Biochemist: A glutamate on a helix of the bacterial arginine repressor sits among several side chains of our starting nanobody.

The repressor, our target: MPDKNQPARLEAIKKLLRETLISDQKTLVSLLKTQFGIETNQPVLSRDLRRLGVSKKEINQEMFYALPDLDIRIELIKQAIIEIKYNEALIVIKTHPGLAAFIGDYIDQETELDILGCLAGENIVFITCHSIKNIQKTYEMICQKLHFKKNAS

The nanobody: QVQLQESGGGLVQAGGSLRLSCAASGRTSGISIMGWYRQAPGKERELVATIFTDGSAFYADSVRGRFTIARDNAKNTVYLQMNSLNPEDTAVYYCNAFVRNLLGGRYPIYWGQGTQVTVSS

Predicted starting complex, target first:
């Protein structure tokens, strides 16, 4: 493809890498074609990725492309969480299958949270708070630490 | 897994407008990118418009300025407003959805059954 299409192609690559986690060039070539109508190949894409400063980062035993200004660990957290809710006693995080342990490990490392502990299954994390009197504040801190934005309704 | 149902197609005179809808159901929480494609008889399926979770959109040159894609993330529904239709817009219109695969591997894309749009001269 001619270099005069490069600005649009670079913008499309950045959009895809921010929208979802991508681990190989074949997938990126396919998405550029199907979602943007942009024809490209791996040699051109490899040069584009170098121009963008894209690197591969390992998170949760998988390698993902990362833009220089993108924290892939945080992006995986954002995309793993389906919802976070609480009642009078527990905070419950629902995740995509296979990602609850990753979220639980992240929470266990947060020393600023006022929690007694958490239990992660395949797609759910249960969190117990040190004090139920403050459960709403703990919920809000957890949402902040996990970069979770509640839906407007 | 994810089911997509298009609606809103039909017969319209040249210069008219139609609004297509596509509702997603099933395991929709992983839907990232949605789009509209079309296929005229004897032609390959072609991209019409793509929309991302943040509402930004991309349009094929043939429809830019005439068509508008929008999405309602809460309802998992994507819309295509088609204005200034001409007979060359006649096609079966398909909705698709790209679902994120956060554990690596294949990236599933789901397609609707299609809705016919016919533009008479």
């Amino acid at each position: 493809m001619p270099d005069k299409n490069q600005p649009a192609r670079l913008e499309a690559i950045k959009k895809l890498l921010r929208e979802t986690l991508i681990s190989d060039q074949k997938t990126l070539v396919s998405l550029l074609k199907t979602q943007f109508g942009i024809e490209t190949n791996q040699p051109v894409l490899s040069r584009d990725l170098r121009r963008l400063g894209v690197s591969k980062k390992e998170i949760n035993q998988e390698m993902f492309y990362a833009l220089p200004d993108l924290d892939i660990r945080i992006e995986l957290i954002k995309q793993a969480i389906i919802e976070i809710k609480y009642n009078e006693a527990l905070i419950v995080i629902k995740t995509h299958p296979g990602l609850a342990a990753f979220i639980g490990d992240y929470i266990d490392q947060e020393t600023e949270l006022d929690i007694l502990g958490c239990l992660a299954g395949e797609n759910i994390v249960f969190i117990t708070c040190h004090s139920i009197k403050n459960i709403q504040k703990t919920y809000e801190m957890i949402c902040q630490k996990l970069h979770f934005k509640k839906n407007a309704s | 897994q994810v089911q997509l149902q298009e609606s809103g197609g039909g017969l319209v005179q040249a210069g008219g407008s139609l609004r297509l809808s596509c509702a997603a159901s099933g395991r929709t929480s992983g839907i990232s990118i949605m789009g509209w494609y079309r296929q005229a008889p004897g032609k390959e399926r072609e991209l019409v418009a793509t929309i991302f979770t943040d509402g930004s959109a991309f349009y094929a040159d043939s429809v830019r300025g005439r068509f508008t894609i929008a999405r309602d993330n809460a309802k998992n529904t994507v819309y295509l407003q088609m204005n200034s239709l001409n007979p060359e817009d006649t096609a079966v219109y398909y909705c698709n959805a790209f679902v994120r695969n956060l554990l690596g591997g294949r990236y599933p894309i789901y397609w609707g059954q299609g809705t016919q749009v016919t533009v008479s001269s």

Structural biologist: That is target E19, numbering each chain sequentially, and CDR1 and CDR2 surround it. The binder's framework and CDR2 cover target Q35 and F36, while CDR3 reaches a largely hydrophobic patch around target L99. All structures and binding effects here are computed, not measured.

Biochemist: Would the T50L variant be a stronger or weaker candidate?

Structural biologist: Much weaker, by prediction. T50 in CDR2 rests against target Q35 and hydrogen-bonds to its backbone. Leucine is larger and has no hydroxyl, which may be why no reliable binding mode emerges.

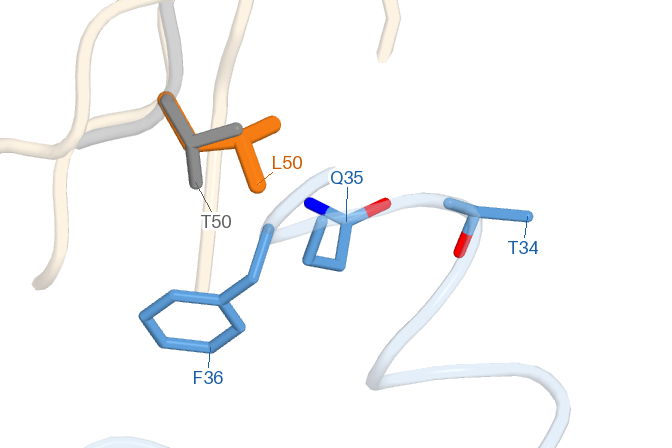
T50L overlaid on the parent's pose near target T34, Q35 and F36, with the old side chain gray, the new orange and target residues blue. Here and below, any dashes link polar atoms that lie close in one sampled model; some don't hold up in repeat predictions, and the text doesn't count them.

Biochemist: Tell me what Y107Q does to affinity.

Structural biologist: Raises it, in the model. Glutamine preserves this CDR3 position's hydrogen bond to the target L21 backbone and its contact with target T27, so the ring seems dispensable. Binder Y37 gains a bond to the target K33 backbone. This becomes the parent.

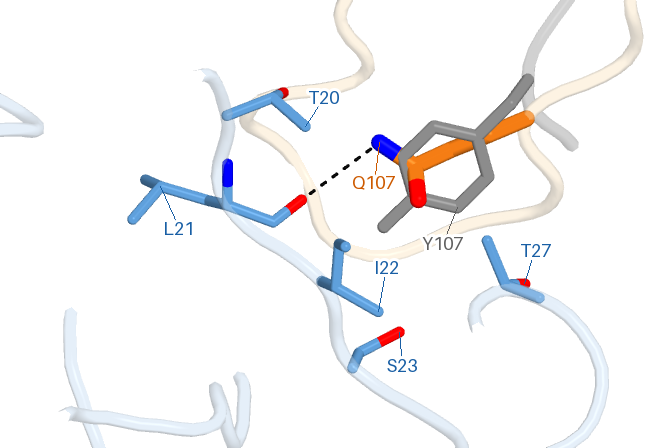
Y107Q near target T20, L21, I22, S23 and T27.

Biochemist: How does F58M+R100Y fare against that parent?

Structural biologist: Far worse in prediction, with no dependable placement. In the parent, F58 in CDR2 lies against target F36, and R100 in CDR3 against target Q79. Losing either the ring at 58 or the charge at 100 could be responsible.

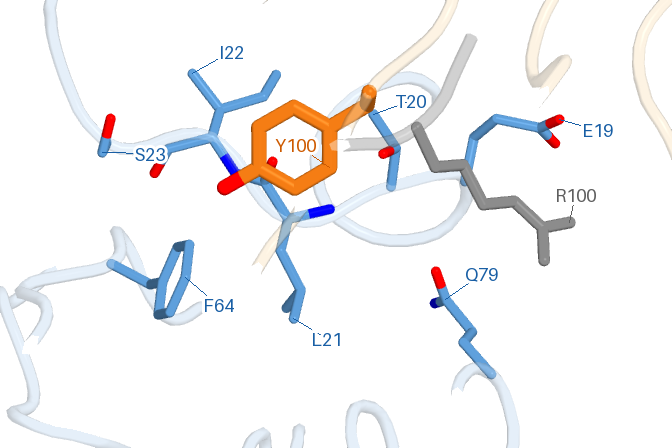
R100Y overlaid on the parent's pose near target E19, T20, L21 and Q79.

Biochemist: Is T53S+R106E stronger or weaker?

Structural biologist: Predicted stronger, so both carry forward. Serine keeps the backbone and side-chain hydrogen bonds from CDR2 to target E19, giving up threonine's packing. Binder position 106 has no lasting target contact with either charge. The contacts don't explain the gain.

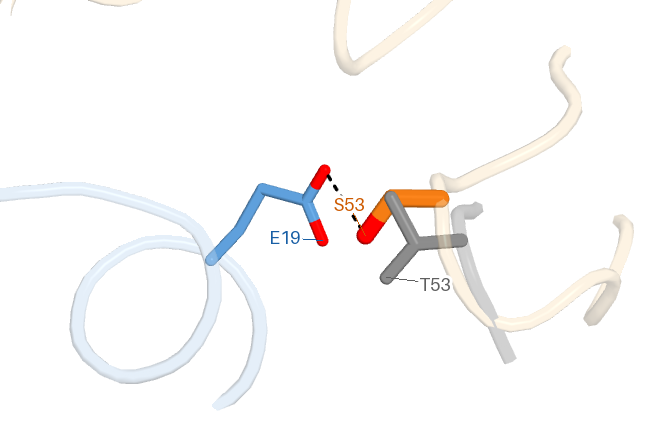
T53S beside target E19.

Biochemist: What does F52L+L102I do to affinity?

Structural biologist: Lowers it, as modelled. Leucine at 52 no longer reaches target F36, and isoleucine at 102 trades target L21 for H96. Binder D54 and S56 also lose their salt bridge and hydrogen bond to target K15. The missing ring may loosen CDR2, but either mutation could contribute.

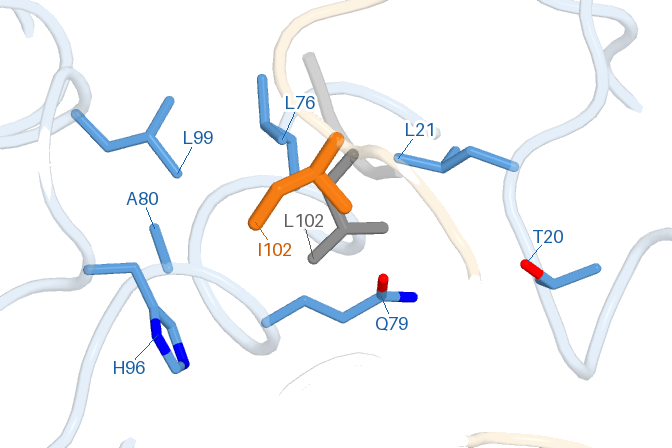
L102I among target L21, L76, Q79, H96 and L99.

Biochemist: How does F98L compare with the parent?

Structural biologist: It is predicted to fare better, and we keep it. Leucine retains target L31 but releases target T20. The smaller side chain may let CDR3 settle differently: R100 gains a salt bridge to target E19, and the G105 backbone a hydrogen bond to target S23.

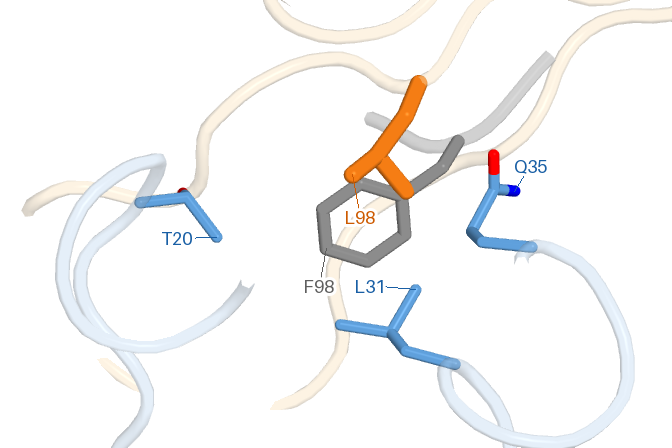
F98L near target T20, L31 and Q35.

Biochemist: Would T50N+N96Y bind more strongly or more weakly?

Structural biologist: More strongly, the model suggests, making it the parent. N50 hydrogen-bonds to both the backbone and side chain of target Q35. In CDR3, N96 only grazes that glutamine, whereas Y96 packs against it and adds a hydrogen bond. Either or both could help.

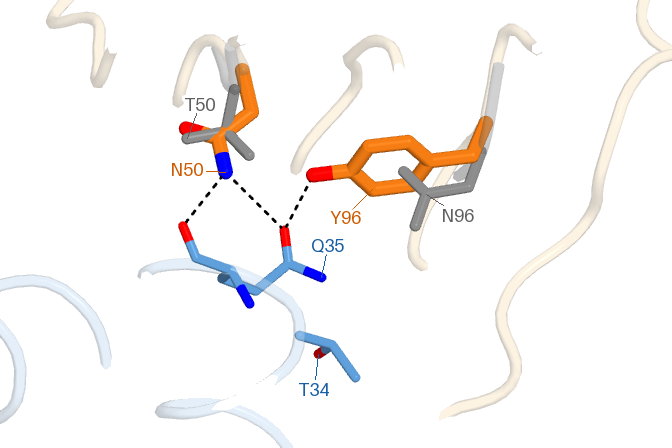
T50N+N96Y beside target T34 and Q35.

Biochemist: Tell me how L98N+L102M affects affinity.

Structural biologist: Computed affinity falls sharply. Polar N98 only brushes target L31, while M102 keeps leucine's partners and adds target L21. Binder S32 and I33 also stop packing against target E19. Lost hydrophobic contact at 98 is a plausible cause, though the mutations aren't separated.

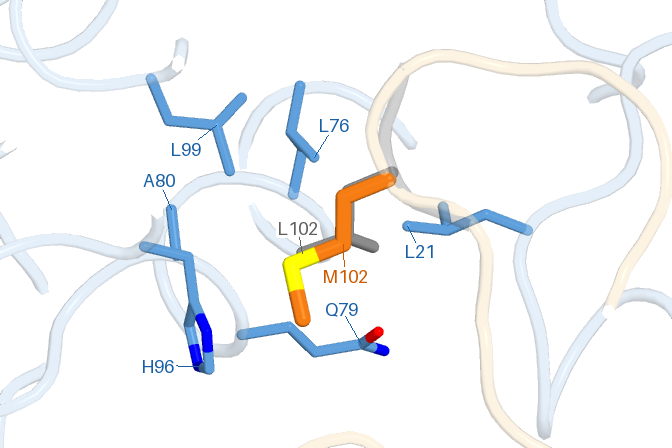
L102M among target L21, L76, Q79, A80, H96 and L99.

Biochemist: How does N50T fare?

Structural biologist: Far worse, by prediction. Threonine holds the backbone of target Q35 but loses the bond to its side chain. With Y96 present, asparagine itself matters, probably because its amide can reach both.

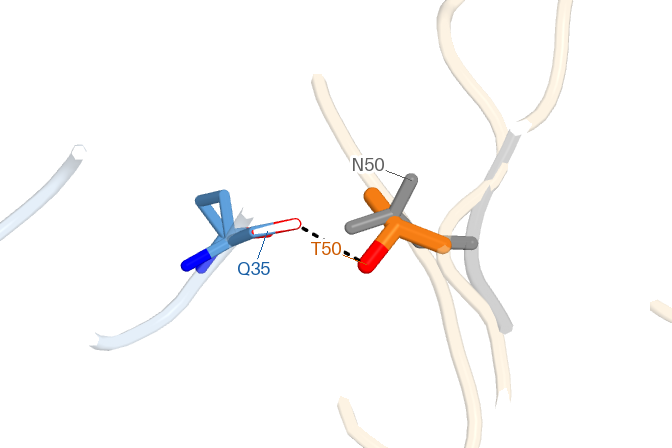
N50T beside target Q35.

Biochemist: Is R100Y alone a stronger or weaker candidate?

Structural biologist: Much weaker in the model. Arginine makes a salt bridge with target E19 and hydrogen-bonds to that residue's backbone and to target Q79. Tyrosine merely rests against target T20 and Q79, apparently a poor substitute for that charged network.

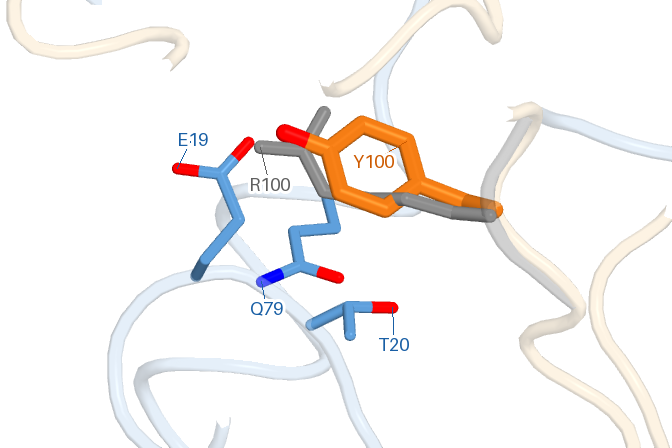
R100Y near target E19, T20 and Q79.

Biochemist: What does D54S do to affinity?

Structural biologist: Lowers it greatly, as computed, and the nanobody docks differently. D54 in CDR2 only skims target K15 and E19 in the parent; S54 ends up just touching target P97. Such faint contacts don't explain so large a loss.

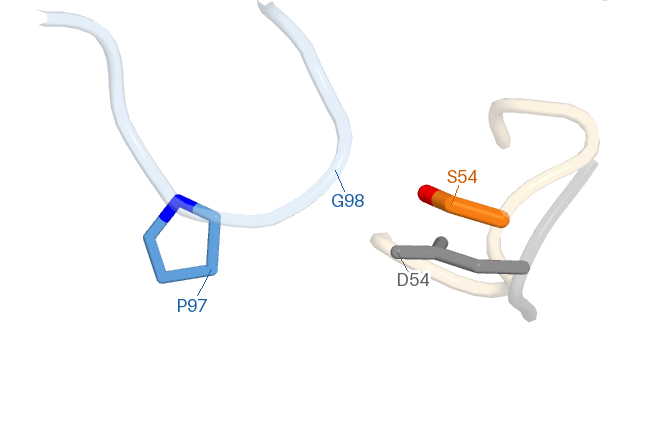
D54S near target P97 and G98, with the parent overlaid on the new pose.

Biochemist: How does S32F+L102K compare with the parent?

Structural biologist: It is expected to fare worse. Position 32 in CDR1 shifts from target E19 to T20, and binder I33 and S53 lose hold of the glutamate. Lysine at 102 keeps target H96 and L99 but drops L76, Q79 and A80. Bulk near the glutamate or charge in the hydrophobic patch could each hurt.

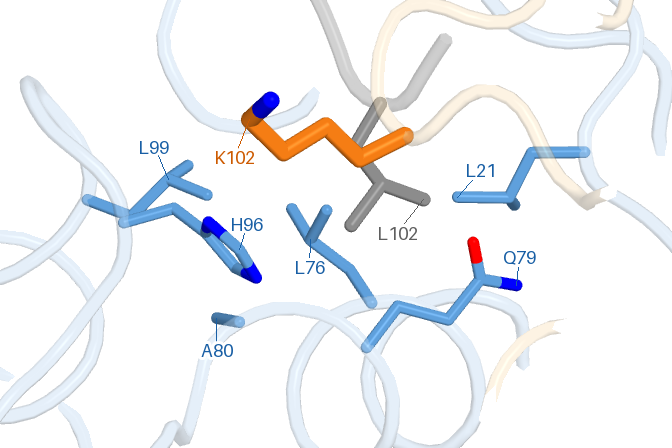
L102K near target L76, Q79, A80, H96 and L99.

Biochemist: Would N50F be stronger or weaker?

Structural biologist: Predicted far weaker. The hydrogen bonds to target Q35 vanish, and the nanobody reorients, putting F50 against target L76 and Q79. As with leucine, a bulky nonpolar group seems unsuited to the original site.

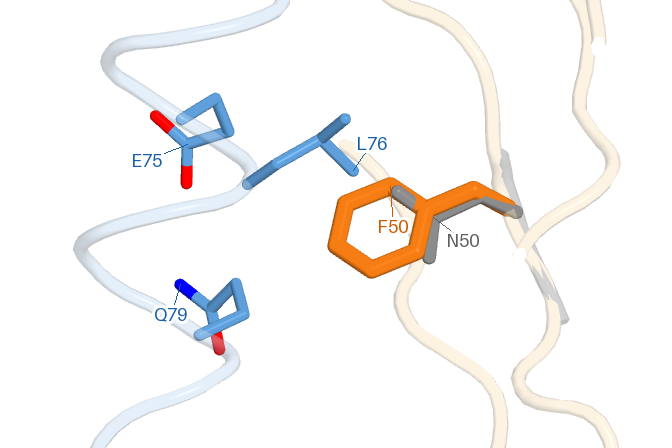
N50F near target E75, L76 and Q79, with the parent overlaid on the new pose.

Biochemist: Tell me what S53T+S56F does to affinity.

Structural biologist: Leaves it about unchanged in the model, so the parent stays. T53 adds packing against target E19 while keeping the hydrogen bonds. F56 swaps a hydrogen bond to target K15 for packing against target K15 and F36, perhaps an even trade.

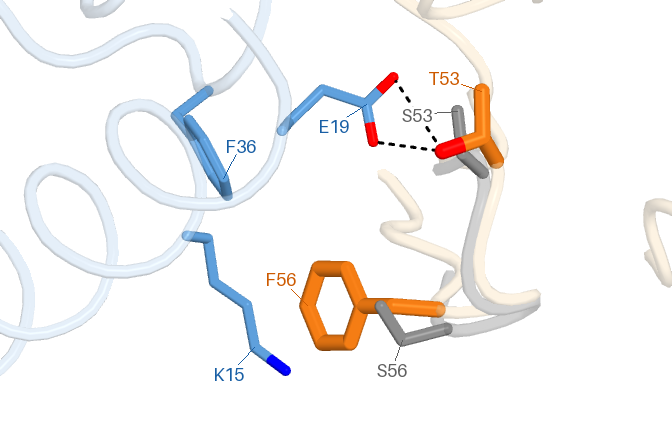
S53T+S56F beside target K15, E19 and F36.

Biochemist: How does G105L fare?

Structural biologist: Far worse, by prediction. The backbone bond to target S23 disappears, and leucine finds no steady partner. Binder N101 gains hydrogen bonds, but L98, R100 and L102 each lose a contact. Glycine may permit a CDR3 shape that leucine disfavors.

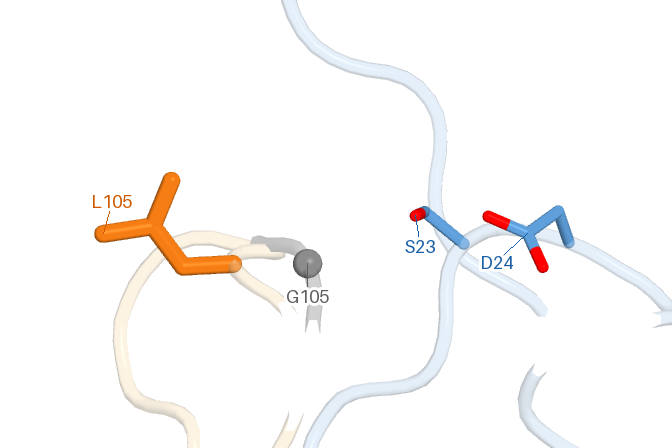
G105L near target S23 and D24.

Biochemist: Is S32D+F58A a stronger or weaker candidate?

Structural biologist: Much weaker as modelled, without a convincing docked arrangement. Aspartate puts a negative charge where S32 meets target E19, and alanine removes the ring lying against target F36. Either might unsettle the interface.

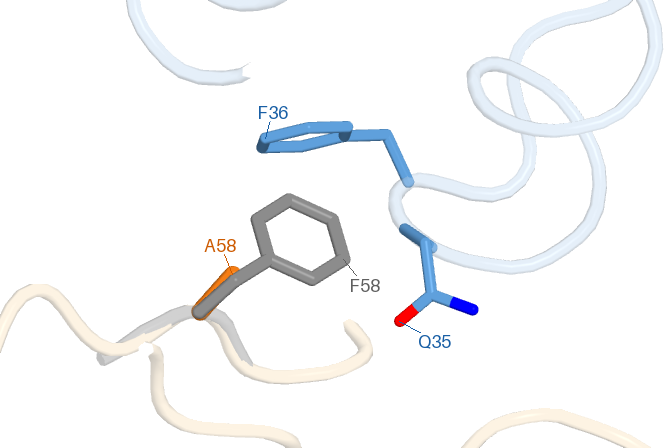
F58A overlaid on the parent's pose near target Q35 and F36.

Biochemist: Which design is best overall?

Structural biologist: T50N+T53S+N96Y+F98L+R106E+Y107Q, predicted to bind far better than the start, with a confidently modelled interface.

Its sequence: QVQLQESGGGLVQAGGSLRLSCAASGRTSGISIMGWYRQAPGKERELVANIFSDGSAFYADSVRGRFTIARDNAKNTVYLQMNSLNPEDTAVYYCYALVRNLLGGEQPIYWGQGTQVTVSS

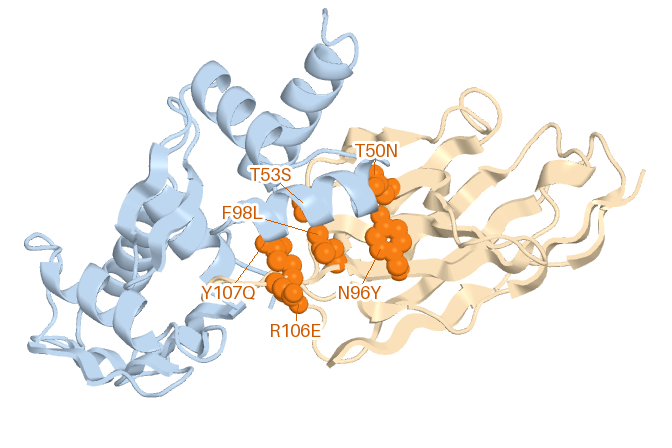
The final complex, target pale blue and binder pale orange, with side chains that differ from the start as orange spheres.

Biochemist: What does this target want from a binder?

Structural biologist: The predictions favor polar partners for target E19 and Q35: arginine at binder position 100 and a small hydroxyl at 53 for the glutamate, and asparagine at 50, alongside tyrosine at 96, for the glutamine. In CDR3 they favor leucine at 98 against target L31, glycine at 105 beside target S23, and glutamine at 107 at the target L21 backbone.

They also favor keeping binder F52 and F58 against target F36, and L102 in the hydrophobic patch, though that evidence comes from paired mutations. They argue against bulky nonpolar residues at 50 or 105, trading the charge at 100 for a ring, and assuming that a residue with few contacts, such as binder D54, is free to change.